The target is fluoroacetate dehalogenase.

Target sequence: MTNLELFPDCAEKTFSYESSTGQVDISYLTGGSGPPLLLLHGFPQTKAIWHQVVPQLLAHFHVIIPDLRGYGHSSSVPSDATHLAYSKRAMAEDQIALMTHLGYRTFSVCGHDRGGRVAHRLALDYPDAVERLMVLDISPTYTMYEKTNKQFATGYWHWFFLIQPYPVPETLINSNPEFWLQQHMDRAGGVSIFDPLCWREYQASINNPAIVHAMCEDYRAAASIDLVHDQINLDENVKLTQPLRVLWGSKGIIETCFNPIADWKHFSHAEVDGRALHCGHYIPEEKPTEVVAEILSFFN

Starting minibinder sequence: SERERRNKRVRRQLFQIEREFNRALLDYFAVPPDDEEARRRIRQELRKLLQQLEQMLKDNPDMSEELRELIEQLMVMIKRLAR

Computed backbone of the complex, before any changes:
Amino acid sequence: MTNLELFPDCAEKTFSYESSTGQVDISYLTGGSGPPLLLLHGFPQTKAIWHQVVPQLLAHFHVIIPDLRGYGHSSSVPSDATHLAYSKRAMAEDQIALMTHLGYRTFSVCGHDRGGRVAHRLALDYPDAVERLMVLDISPTYTMYEKTNKQFATGYWHWFFLIQPYPVPETLINSNPEFWLQQHMDRAGGVSIFDPLCWREYQASINNPAIVHAMCEDYRAAASIDLVHDQINLDENVKLTQPLRVLWGSKGIIETCFNPIADWKHFSHAEVDGRALHCGHYIPEEKPTEVVAEILSFFN
Amino acid sequence: SERERRNKRVRRQLFQIEREFNRALLDYFAVPPDDEEARRRIRQELRKLLQQLEQMLKDNPDMSEELRELIEQLMVMIKRLAR
């Protein structure tokens, strides 16, 4: 299996449970020993993004690396016009359920992209379970929508494309999914930064219409119900209470359009630190050595 | 306005119930599958939350549609686990 080749020192398992939004099967990798560390991927990827980071973590952590609901080898949950099943709250519930199943009352989490948005909601909804939080290449969802301008919307046009009414983005992606994927993930010089086995995983995902739909629902929820959840927290002065480290790519949209440290301080009652890395959006794959160093220094 | 003040109060009540629901979820996931007494007790907590949400709908007939939809969505989620 592709994941066994990418993660030779981990085991791949499935966790199944009845969530508040329906039956969910979560595919996850697990390995190592020590304090529990949850690693969350984002759009349009899978848990495979961590393949270069994880080997150096196994002596220090019990790492848990799930595919998010609707992504990779995890099941898709049916959704409706409310998008509730793909709210970051519903996606965070999966993580609490998984970590509780593994016997952990507390753990730390690092999230990339959409996984960072899940981690944010996880830390807000379960503040006593999340010890420390690291996010990669995001400012808060609320902030990014609030400060939307031409530059941001042009660079991250997928944020506004994927939220269009069903079935518009699904139909367009499904008509030529591998072309869409390559155009979306293209860096200067193409997609060669991605391991061929990882790229195969990402292609398998975009070629699956159920996964494409779940990914659209993830964005639709972020543009709707997730903002309402965030507004309620802001109205009640509920912010992160955990130490937060923010890393972002100096070549990407977060650097260009936002101020991630200042942005995250508006959403935290605790310490927020971090820095840019000299890379683009796909930080775990572009700068794995630096990510390992940051994880070891922040979570140990 | 009176409606704005009512909506703010409803939002605060909804947040408190959401926090209690999240606590109940942690307890629910931590209970061993064969501990039926503990599971029954958590389902009773969930049913109490449902009653609170139902009362909020009755007490606030002029709340915003956004809040009404949020309350109803949370009720669906709780009902799924409390059955």
């Amino acid at each position: 299996m592709t994941n066994l080749e990418l993660f030779p020192d981990c085991a791949e398992k499935t966790f199944s449970y009845e969530s508040s939004t329906g039956q969910v099967d979560i595919s996850y990798l697990t390995g190592g020993s020590g304090p529990p560390l949850l690693l969350l991927h984002g759009f349009p990827q899978t848990k495979a993004i961590w393949h270069q980071v994880v080997p150096q973590l196994l002596a220090h952590f019990h790492v848990i690396i799930p595919d998010l609901r609707g992504y990779g080898h995890s099941s898709s949950v049916p959704s409706d016009a409310t998008h509730l099943a793909y709210s970051k709250r519903a996606m965070a519930e999966d993580q609490i359920a998984l970590m509780t199943h593994l016997g952990y009352r507390t753990f730390s989490v690092c999230g990339h992209d959409r996984g960072g948005r899940v981690a944010h909601r996880l830390a807000l909804d379960y503040p006593d379970a999340v010890e420390r939080l690291m996010v990669l290449d995001i400012s808060p969802t609320y902030t990014m929508y609030e400060k939307t301008n031409k530059q941001f919307a042009t660079g991250y046009w997928h944020w506004f494309f994927l939220i269009q009414p069903y079935p518009v983005p699904e139909t367009l992606i499904n008509s030529n999914p591998e072309f869409w994927l390559q155009q979306h993930m293209d860096r200067a010089g193409g997609v060669s930064i991605f391991d061929p086995l990882c790229w195969r995983e990402y292609q398998a995902s975009i070629n699956n219409p159920a996964i494409v739909h779940a990914m659209c629902e993830d964005y639709r929820a972020a543009a709707s119900i997730d903002l309402v959840h965030d507004q309620i927290n802001l109205d009640e002065n509920v912010k992160l209470t955990q130490p937060l480290r923010v890393l972002w790519g100096s070549k990407g949209i977060i650097e260009t359009c936002f101020n991630p440290i200042a942005d995250w301080k508006h959403f935290s009652h605790a310490e927020v630190d971090g820095r840019a890395l000299h890379c683009g959006h796909y930080i775990p794959e572009e700068k794995p050595t630096e990510v390992v160093a940051e994880i070891l220094s922040f979570f140990n | 306005s009176e409606r704005e003040r009512r909506n703010k109060r409803v939002r605060r009540q909804l947040f408190q119930i959401e926090r209690e629901f999240n606590r109940a979820l942690l307890d629910y996931f931590a209970v061993p599958p064969d501990d039926e007494e503990a599971r029954r007790r958590i389902r009773q907590e969930l049913r109490k939350l449902l009653q609170q949400l139902e009362q909020m709908l009755k007490d606030n007939p002029d709340m915003s549609e956004e809040l009404r939809e949020l309350i109803e969505q949370l009720m669906v989620m709780i009902k799924r686990l409390a059955r």

Every structure and binding effect described here is computed rather than measured.

## Design 1: E18D and M77T

Problem: Binder E18, in helix 1, forms a salt bridge with target R89, and binder M77, in helix 3, rests against target S20 and L84. What happens when E18D and M77T shorten both?

Solution: The pair is predicted to destabilize the complex, so the starting sequence remains the baseline, the best design so far. D18 keeps the salt bridge, but T77 no longer reaches L84, which may explain the loss.

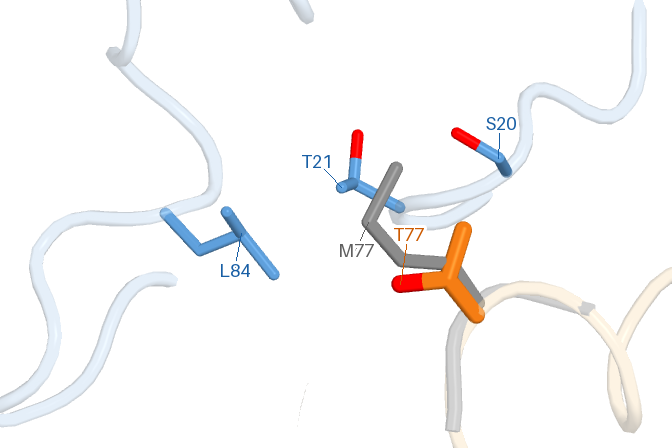
M77T near target S20, T21 and L84, with the old side chain gray, the new one orange and target residues blue. In every panel, a dashed line is a polar contact in that particular model; the description keeps to bonds found in a majority of the models.

## Design 2: F29M and L81F

Problem: Binder F29, in helix 1, nestles among target Y17, E93, I96, A97 and T100, while binder L81, in helix 3, touches target S20. How do F29M and L81F fare?

Solution: This is a poorer predicted binder, and the baseline stands. F81 adds contact with target S19, but M29 loses Y17. Position 29 may prefer a flat aromatic ring, though neither swap is tested alone.

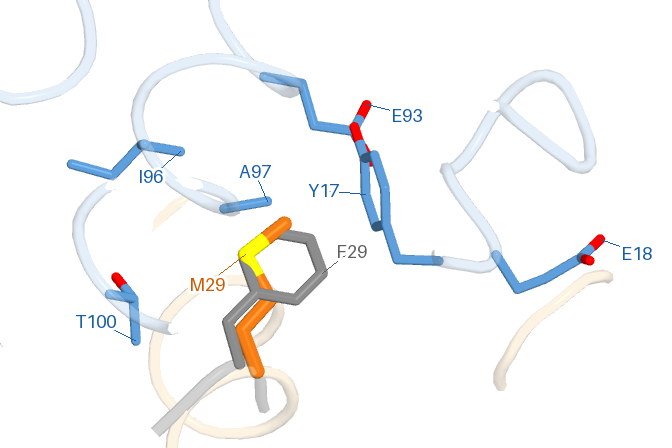
F29M among target Y17, E93, I96, A97 and T100.

## Design 3: R80N and L81S

Problem: Binder R80, in helix 3, forms a salt bridge with target E18, lies along target loop residues S20, T21 and G22, and hydrogen-bonds to the S20 backbone. Binder L81 also touches S20. What do R80N and L81S do?

Solution: Predicted binding is essentially unchanged, and neither swap is kept. N80 retains the hydrogen bond but loses the salt bridge, and S81 only grazes S20. The bridge appears dispensable, although new contacts elsewhere with target R105 and L84 may compensate.

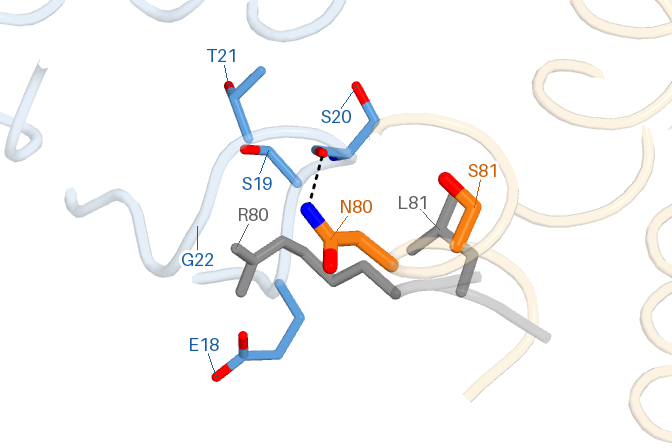
R80N and L81S beside target E18 through G22.

## Design 4: F15Y and L81Q

Problem: Binder F15, in helix 1, lies against target I232, E236 and V238, and binder L81 against target S20. What follows from the more polar F15Y and L81Q?

Solution: The computed effect is neutral, leaving the baseline in place. Y15 keeps the same partners, and Q81 hydrogen-bonds to the backbone of target E18 and S19. Those bonds may merely replace bonds to water.

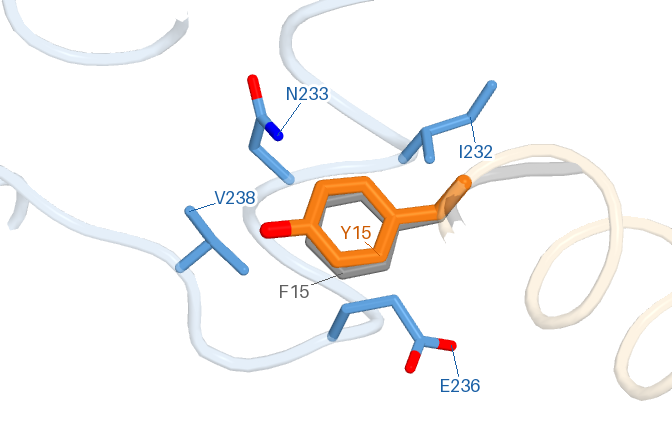
F15Y beside target I232, E236 and V238.

## Design 5: R80H and L81F

Problem: Binder R80 engages target E18 and the loop from S20 to G22, where binder L81 also rests. How does the complex respond to R80H and L81F?

Solution: The swaps are computed to be strongly unfavorable and are dropped. H80 keeps only its contact and backbone hydrogen bond with S20, F81 meets target S19, S20 and E93, and binder F15 loses target I232. Design 3 tolerates losing the salt bridge, so that alone is an unlikely cause. The adjacent rings may fit poorly together.

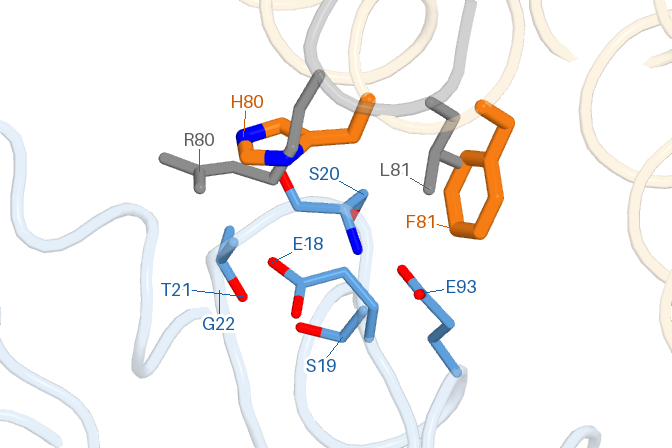
R80H and L81F near target E18 through G22 and E93.

## Design 6: R11I and N22Y

Problem: In helix 1, binder R11 forms a salt bridge with target D235, and binder N22 sits against target D125 and Y126. What is the effect of R11I and N22Y?

Solution: The predicted effect is strongly negative, and the baseline holds. The binder cannot be placed reliably, so its new contacts are unknown. Lost charge at position 11 or crowding by the bulky Y22 could be responsible.

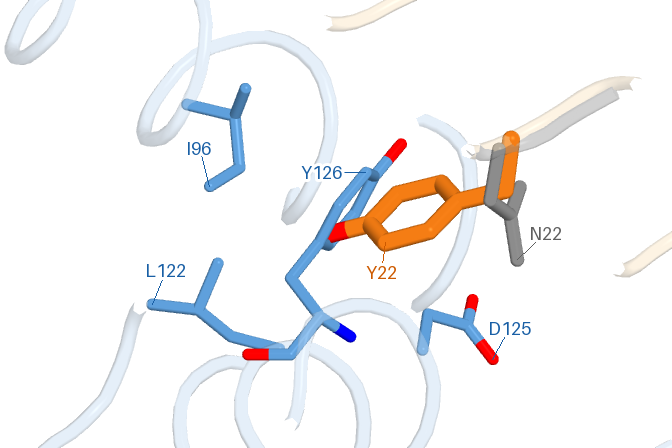
N22Y, overlaid on the baseline pose, near target I96, L122, D125 and Y126.

## Design 7: F29I and A30K

Problem: Binder F29 contacts target Y17, E93, I96, A97 and T100, while its neighbor A30 just brushes T100. What comes of F29I and A30K?

Solution: The result is a much poorer predicted binder and is set aside. No dependable bound arrangement emerges. Losing the ring would fit design 2, but the long, charged K30 could also be to blame.

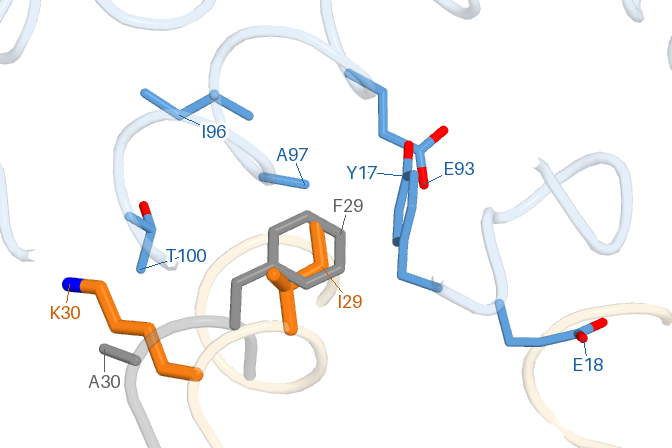
F29I and A30K near target Y17, E93, I96, A97 and T100.

## Design 8: F29Y and M77Q

Problem: Binder F29 spans target Y17 and the helix carrying E93, and binder M77 touches target S20 and L84. How do F29Y and M77Q compare?

Solution: Together they are predicted to stabilize the complex, and this design becomes the baseline. Y29 gives up target I96 but keeps Y17 and hydrogen-bonds to E93. Q77 still reaches L84, hydrogen-bonds to S20 and adds target T21. Both offer a hydrogen bond while roughly preserving shape, so either may supply the gain.

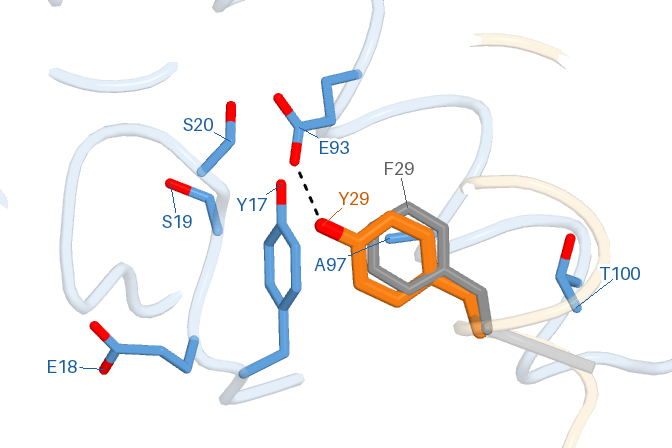
F29Y among target Y17, E93, A97 and T100.

## Design 9: E18Q and L26M

Problem: In helix 1, binder E18 pairs with the charge of target R89, and binder L26 leans on target I96 and Y126. What do E18Q and L26M bring?

Solution: This is a better predicted binder, and both swaps join the baseline. Q18 lies against R89, with a hydrogen bond replacing the salt bridge. M26 keeps Y126 and trades I96 for target A129. Flexible methionine may fit this nonpolar patch better, but its contribution cannot be separated from glutamine's.

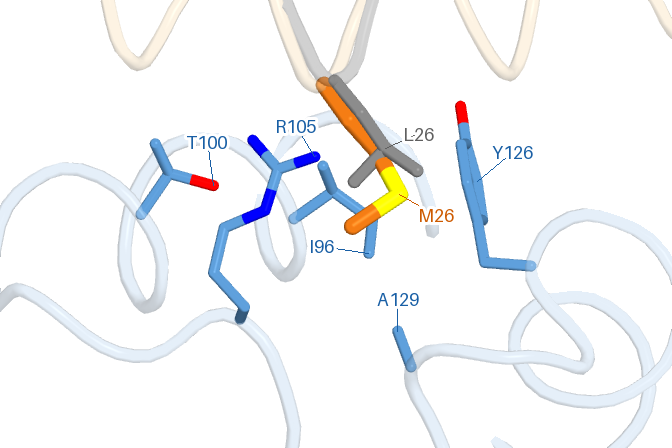
L26M near target I96, Y126 and A129.

## Design 10: F15V and L25K

Problem: Binder F15 covers target I232, E236 and V238, while binder L25, further along helix 1, touches target E93. What changes with F15V and L25K?

Solution: Predicted binding stays about level, so the baseline remains. V15 retains only E236, while K25 adds a salt bridge to E93 and a hydrogen bond to target Y126. The effects might cancel, or both might be small.

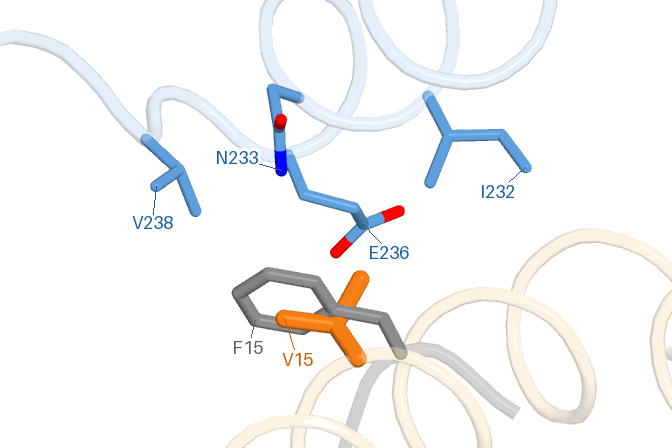
F15V beside target I232, E236 and V238.

## Design 11: L25K and Q73L

Problem: Binder L25 touches target E93, and binder Q73, in helix 3, meets target loop residues T82 and L84. How does L25K fare alongside Q73L?

Solution: The pair is computed to be neutral and is not carried forward. K25 again bonds to target E93 and Y126, and L73 keeps the same neighbors. The cost of stripping water from lysine may offset its new interactions.

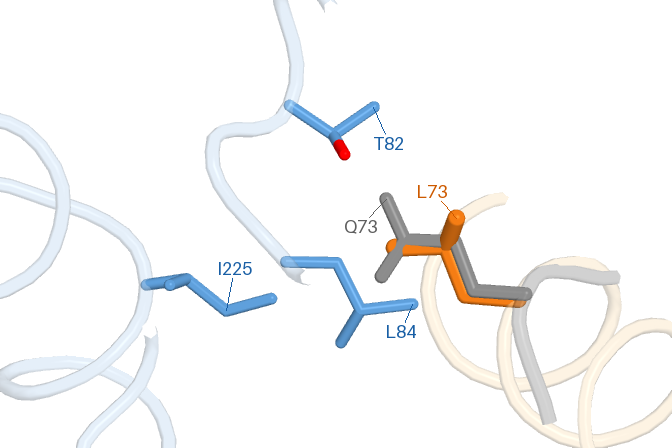
Q73L near target T82, L84 and I225.

## Design 12: F15V and V76A

Problem: Binder F15 rests on target I232, E236 and V238, whereas binder V76, in helix 3, makes no lasting contact with the target. What results from F15V and V76A?

Solution: Predicted stability hardly moves, and the baseline is retained. V15 again touches only E236, and A76 finds no regular partner. With no K25 to compensate, this suggests that the ring at position 15 contributes little.

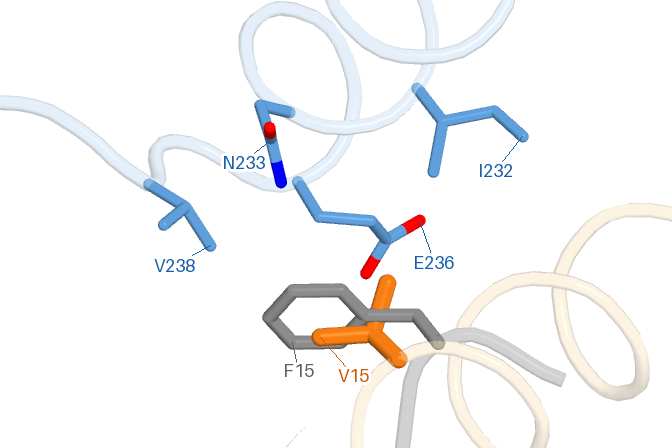
F15V with target I232, N233, E236 and V238.

## Design 13: A30G and L81F

Problem: In the current baseline, binder A30 skims target T100 and R105, and binder L81 contacts target E18 and S20. What happens with A30G and L81F?

Solution: There is no clear predicted effect, and neither swap is adopted. G30 grazes T100, and F81 sits against target S19 and S20. Phenylalanine is tolerated here, so the losses in designs 2 and 5 probably depend on the accompanying swaps or the earlier baseline.

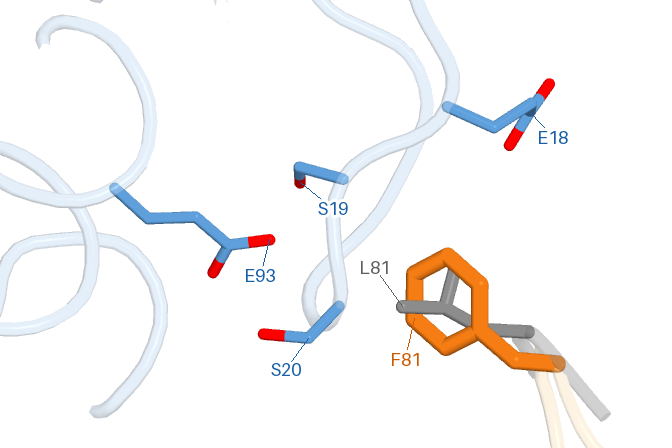
L81F near target E18, S19, S20 and E93.

## Design 14: R11K and E66A

Problem: Binder R11 now lies against target I232, and binder E66, in helix 3, against target V228. Do R11K and E66A alter predicted binding?

Solution: The design is a comparable predicted binder, so the baseline stays. K11 keeps I232 and forms a salt bridge with target D235, while A66 loses V228. These changes may be minor or may offset each other.

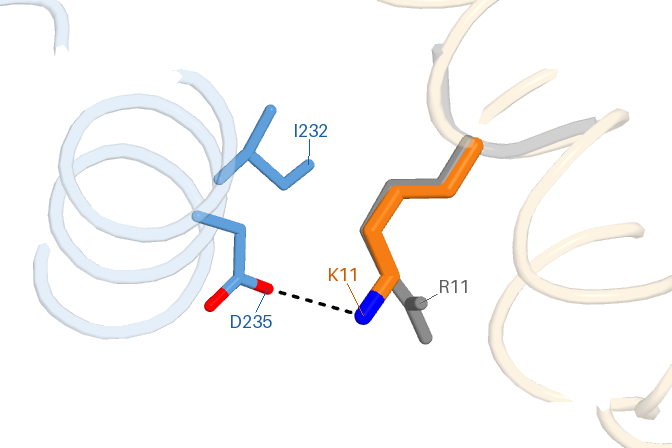
R11K beside target I232 and D235.

## The overall picture

Design 9 is the best predicted binder, carrying E18Q, L26M, F29Y and M77Q relative to the start.

Final sequence: SERERRNKRVRRQLFQIQREFNRALMDYYAVPPDDEEARRRIRQELRKLLQQLEQMLKDNPDMSEELRELIEQLMVQIKRLAR

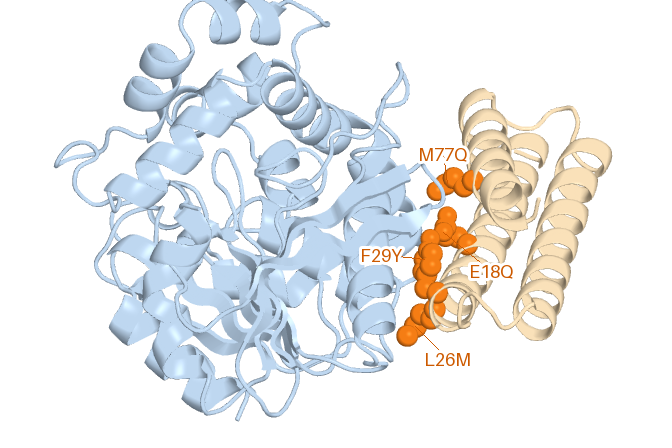
The whole final complex, with the target pale blue, the binder pale orange and side chains that differ from the start as orange spheres.

The predictions favor an interface built from binder helices 1 and 3. On helix 1, they favor an aromatic ring at position 29 that reaches target Y17, with a hydroxyl for target E93. They also favor a neutral amide at 18 against target R89 and a flexible nonpolar side chain at 26 against target Y126 and A129. On helix 3, position 77 does best with a side chain long enough to reach target L84 and able to hydrogen-bond to target S20. Each preference is inferred from paired swaps.

Binder positions 15, 25, 66, 73 and 76 appear permissive, and extra polar bonds from 11, 25 or 81 bring no clear predicted gain. The predictions argue against removing the ring at 29, and against the combinations E18D with M77T, R80H with L81F, and R11I with N22Y.